# Fitting a helical minibinder to a LexA family protein

The target is a LexA family protein from Bacillota, possibly a single domain of it. Its binding site combines largely hydrophobic strand residues with loops and short helices that carry many polar and acidic side chains.

Target sequence: MNEFTLTADFGMTASDDGFIQYGIHPGDTIMFKKSEDFPVNGSIVAVIIDDGPITLKRISFYGDSLDCYLEGGSSRVAPIFISHAEYGRLKVLGVAVSVIHSLAPAEE

The starting design is an 82-residue minibinder: MARAVEAVLRLIRDSGATPDQVIREMRRVLDRAEAGERLSRETVDRLADQLNARALQFGHDGELSERHAAAIREILRRLRRQ

The binder's helix 3 lies against target Phe38, Pro39, Phe61 and Tyr87, while helix 4 meets target Asp64, Leu66 and His84. All structures and outcomes here are predictions, with no affinity measurements behind them. Each mutant is made from the best binder so far, called the reference, and compared with it.

## Helices 3 and 4 along the site

The mutant Q57R ranks about the same as the starting design, which remains the reference. Binder Gln57 rests against target Phe38. The arginine version cannot be placed reliably on the target, so contacts do not explain the tie.

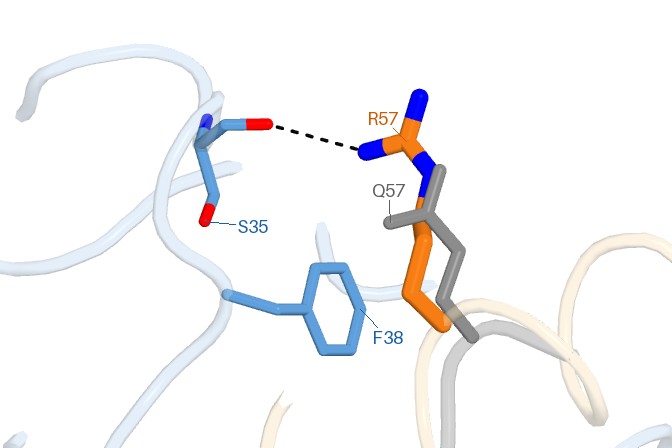
Q57R near target Ser35 and Phe38, with the old side chain gray, the new one orange and target residues blue. The close-ups each come from a single predicted structure, whose polar contacts are dashed; only those that persist from model to model count as bonds in the text.

D49L/A69L/R73N/L76H is expected to hurt and is dropped. The original residues touch target Val40, His84 and the loop from Asp64 to Leu66. The mutant's binding position is uncertain, and no single edit can be blamed.

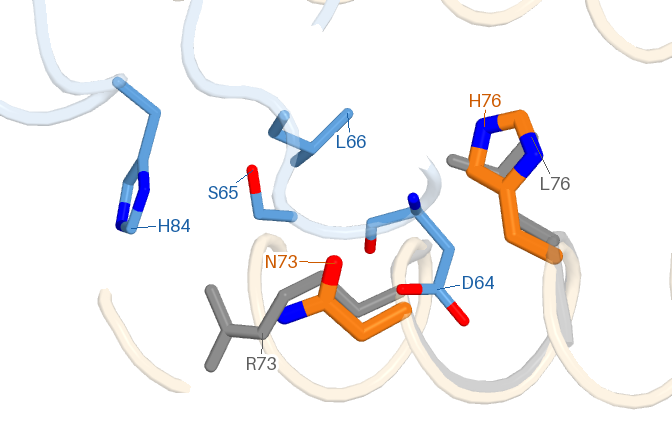
R73N and L76H, overlaid on the reference pose, near target Asp64, Ser65, Leu66 and His84.

Q21E/A53F/Q57R is predicted to boost binding greatly and becomes the reference. Binder Ala53 touched target Phe38 and Pro39, whereas Phe53 reaches Pro39, Ile59 and Phe61. Binder Asp49 also gains a hydrogen bond to the backbone of target Asn41. Neither Glu21 nor Arg57 of the binder makes a lasting contact, and Q57R alone was neutral. An aromatic ring filling hydrophobic space is the likeliest explanation, although A53F is not tested alone.

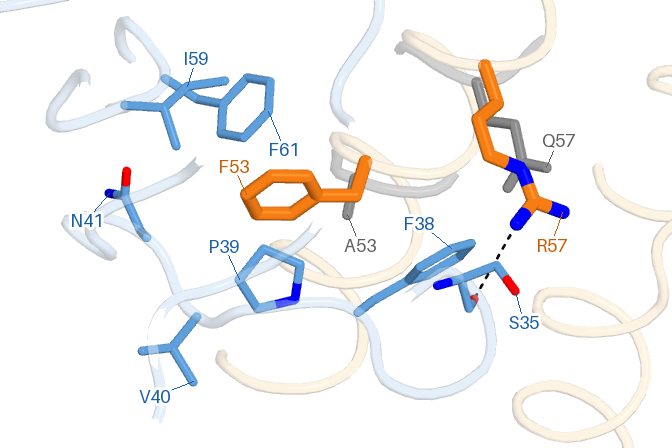
A53F and Q57R near target Phe38, Pro39, Ile59 and Phe61.

## The middle of helix 3

With L56I, predicted affinity is higher, and the edit is carried forward. Binder Leu56 sits against target Tyr87 and Leu90; isoleucine keeps both and adds Phe61. The two side chains are the same size, so branching closer to the backbone probably suits the shape of this patch.

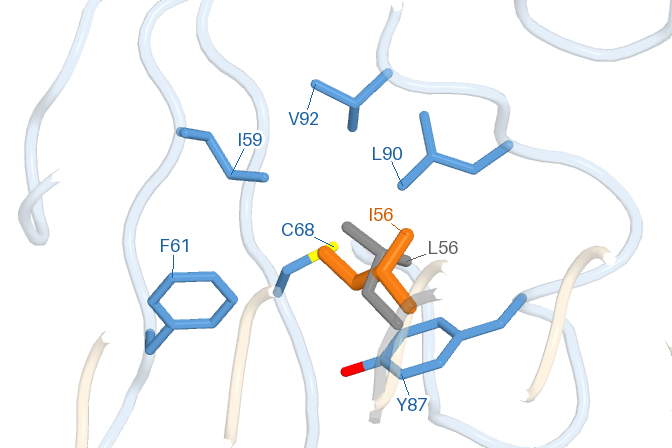
L56I among target Phe61, Tyr87, Leu90 and Val92.

R46Y/I56F/G59A ranks far worse and is discarded. In the reference, binder Ile56 is tucked against the hydrophobic patch, while Arg46 and Gly59 only graze the target. Phenylalanine may be too bulky at position 56, but there is no dependable model of the complex to confirm that.

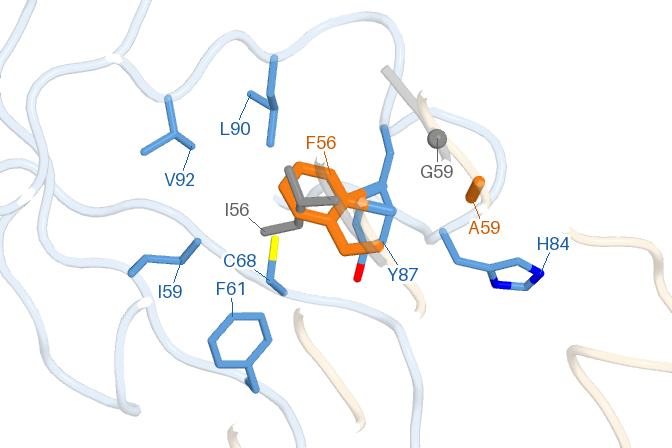
I56F and G59A near target Phe61, His84, Tyr87 and Leu90.

## Around target His84 and Tyr87

H60N/E66R/A69P/R77I is predicted to be very harmful, so the reference stands. The edits replace binder His60 against target Leu90 and Lys91, binder Glu66 and Ala69 against target His84, and binder Arg77 against target Asp64. No clear binding mode emerges. Losing the hydrogen bond from Glu66 could matter, as could putting a proline inside helix 4.

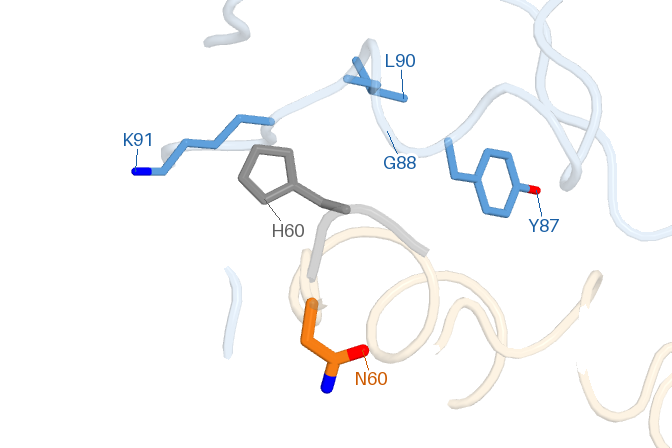
H60N, overlaid on the reference pose, near target Tyr87, Leu90 and Lys91.

Predicted affinity is far lower for F53D/G59Y/E66V, which is also set aside. Its new contacts are unknown, but each edit has a plausible cost. Aspartate brings a charge to where binder Phe53 met target Ile59 and Phe61, tyrosine adds bulk near target Tyr87, and a valine side chain cannot hydrogen-bond to target His84.

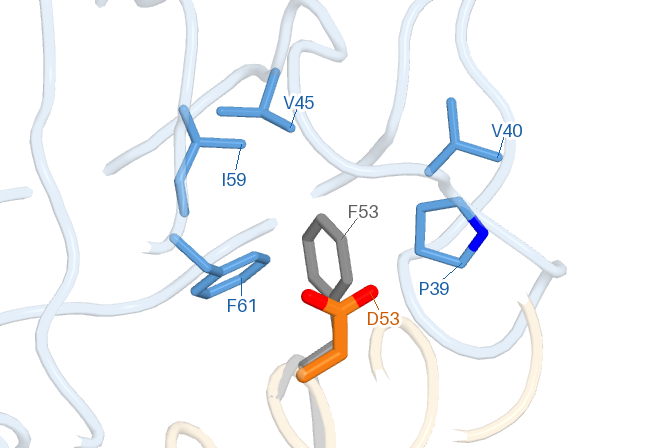
F53D, overlaid on the reference pose, near target Pro39, Ile59 and Phe61.

L64I/A69K/R80A is expected to hurt badly and is not kept. Binder Leu64 only brushes the target, Ala69 fits against target His84, and binder Arg80 forms a salt bridge with target Asp64. The mutant has no trustworthy placement, so crowding by lysine and the missing salt bridge are only possible causes.

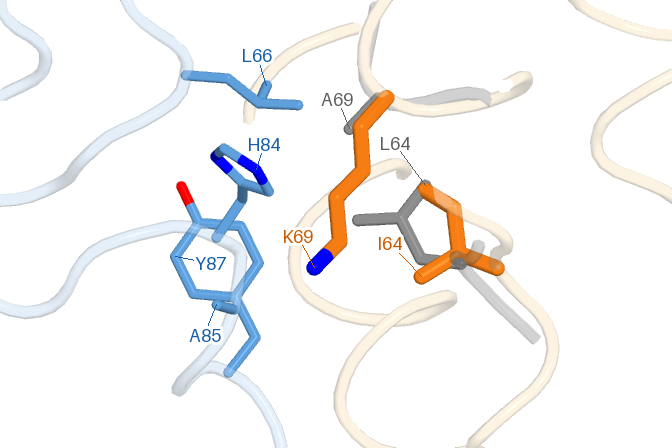
A69K and L64I, overlaid on the reference pose, near target Leu66, His84 and Tyr87.

## The rim and the positions beyond it

E42S is predicted to be harmless but no real gain, leaving the reference unchanged. Neither side chain holds a contact with the target, which fits the result. Elsewhere, binder Arg13 and Arg80 pick up packing against target Asp37 and Asp64, respectively, without evident benefit.

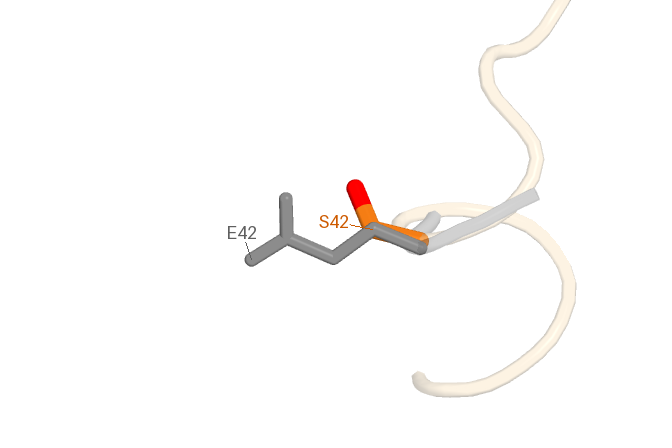
E42S, with no target residue close enough to draw.

R13M/D49H/N52D/A69Q is predicted to diminish binding sharply and is dropped. The original residues meet target Phe38, Asn41, Phe61 and His84, in that order, including the backbone hydrogen bond made by binder Asp49. With changes spread this widely and no reliable bound structure, the cause stays open.

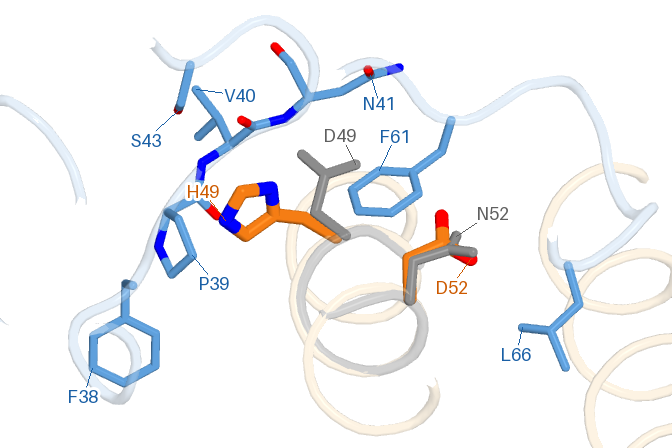
D49H and N52D, overlaid on the reference pose, near target Val40, Asn41 and Phe61.

H60E ranks about level with the reference and is not adopted. Like histidine, glutamate lies against target Leu90 and Lys91, and it adds a hydrogen bond to the backbone of target Val92. Binder Arg57 also gains bonds to the target backbone, while binder Ile56 loses touch with target Leu90. These changes may offset one another, and new hydrogen bonds often just replace bonds to water.

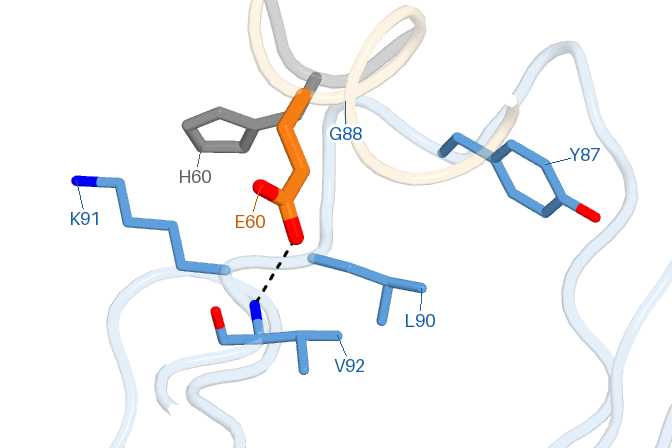
H60E beside target Leu90, Lys91 and Val92.

For L9S/L64N/R77H, predicted affinity is much lower, and the reference holds. Binder Arg77 contacts target Asp64, but the two leucines have little or no contact with the target. How the mutant would sit is unclear. Making those leucines polar might loosen the binder's own fold, and histidine lacks arginine's reach.

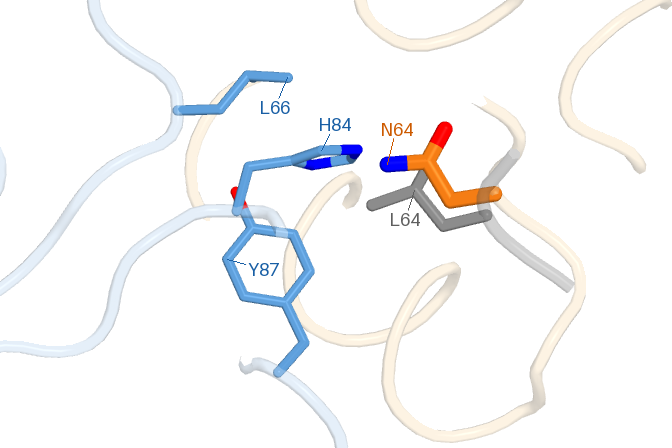
L64N near target Leu66, His84 and Tyr87.

L9I/H60Y/E66R/A69Q ranks far worse and is left behind. It alters the binder residues facing target Leu90, Lys91 and His84, and gives no convincing complex. Position 60 tolerated glutamate, but that says little about a large tyrosine ring, so the trouble could lie there, in helix 4 or within the fold.

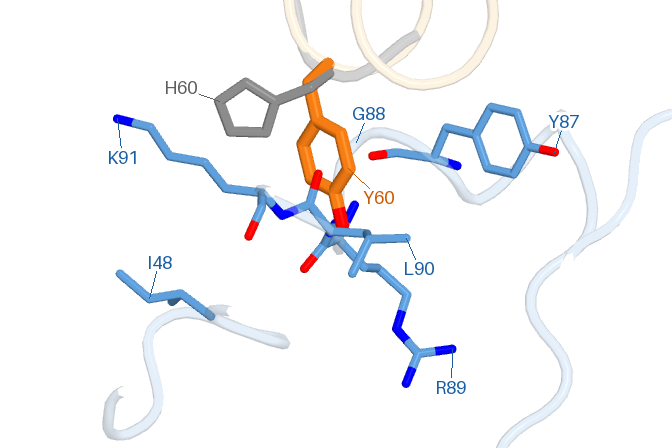
H60Y, overlaid on the reference pose, near target Tyr87, Leu90 and Lys91.

## Beside the target's Pro39 loop

A2S/A4E/V44A/Q50S is expected to help and becomes the reference. Of these positions, only 50 touches the target: glutamine hydrogen-bonds to the backbone of target Pro39, while serine just skims that residue. Meanwhile binder Phe53 gains target Ser35 and Val95, binder Ile56 gains target Val92, and binder Asp49 loses target Val40. Smaller side chains may let helix 3 settle more snugly, though the credit belongs to the four edits together.

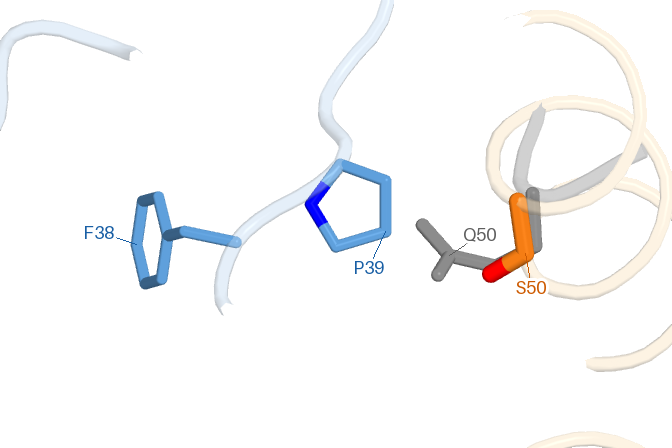
Q50S beside target Phe38 and Pro39.

F53W/L64M/E66K/R77K is predicted to diminish binding greatly and is rejected. Binder Phe53 is already closely surrounded, so tryptophan may not fit. The edits also reverse the charge facing target His84 and shorten the salt-bridge partner of target Asp64. The modelled complex is too uncertain to separate these effects.

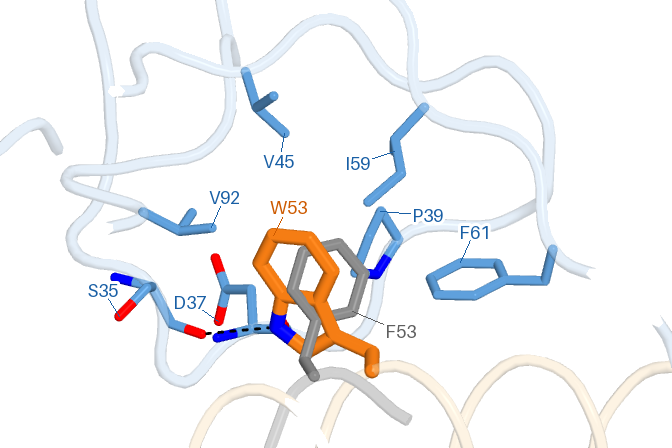
F53W among target Ser35, Pro39, Ile59, Phe61 and Val92.

D49E ranks worse, so aspartate stays. Glutamate keeps the hydrogen bond to the backbone of target Asn41 and adds contact with Val40, but binder Phe53 loses target Val95. The extra methylene may nudge helix 3 and trade deeper packing for a contact at the edge.

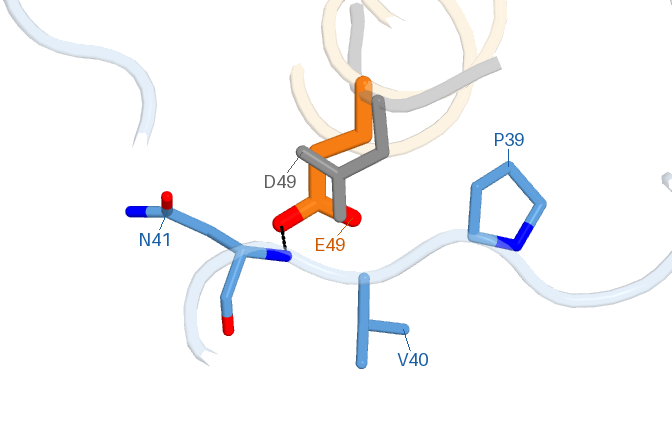
D49E beside target Pro39, Val40 and Asn41.

## What this target wants from a binder

The best design overall carries A2S/A4E/Q21E/V44A/Q50S/A53F/L56I/Q57R. It ranks far better than the start, and its interface is predicted with confidence.

Final sequence: MSREVEAVLRLIRDSGATPDEVIREMRRVLDRAEAGERLSRETADRLADSLNFRAIRFGHDGELSERHAAAIREILRRLRRQ

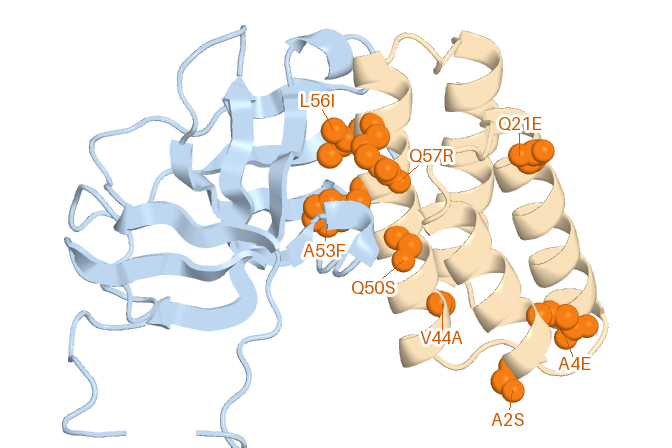
The final complex, with the target pale blue, the binder pale orange and side chains that differ from the start as orange spheres.

The predictions favor a hydrophobic center on helix 3. That means phenylalanine at binder position 53, against target Pro39, Ile59, Phe61 and Val95, and isoleucine at 56, against target Phe61, Tyr87, Leu90 and Val92. At the edges, position 49 prefers aspartate to glutamate beside target Asn41, while position 60 accepts histidine or glutamate.

On helix 4, the favored design keeps a hydrogen-bonding Glu66 and a small Ala69 facing target His84, with binder Ile72 and Arg73 covering target Leu66. Binder Arg77 pairs with target Asp64, as binder Arg13 on helix 1 does with target Asp37.

The predictions disfavor mutants with aspartate or tryptophan at 53, phenylalanine at 56, or replacements for binder Leu64, Glu66, Ala69 or Arg77. Each of those changes came with other edits, so they are grounds for caution, and their individual costs remain unknown.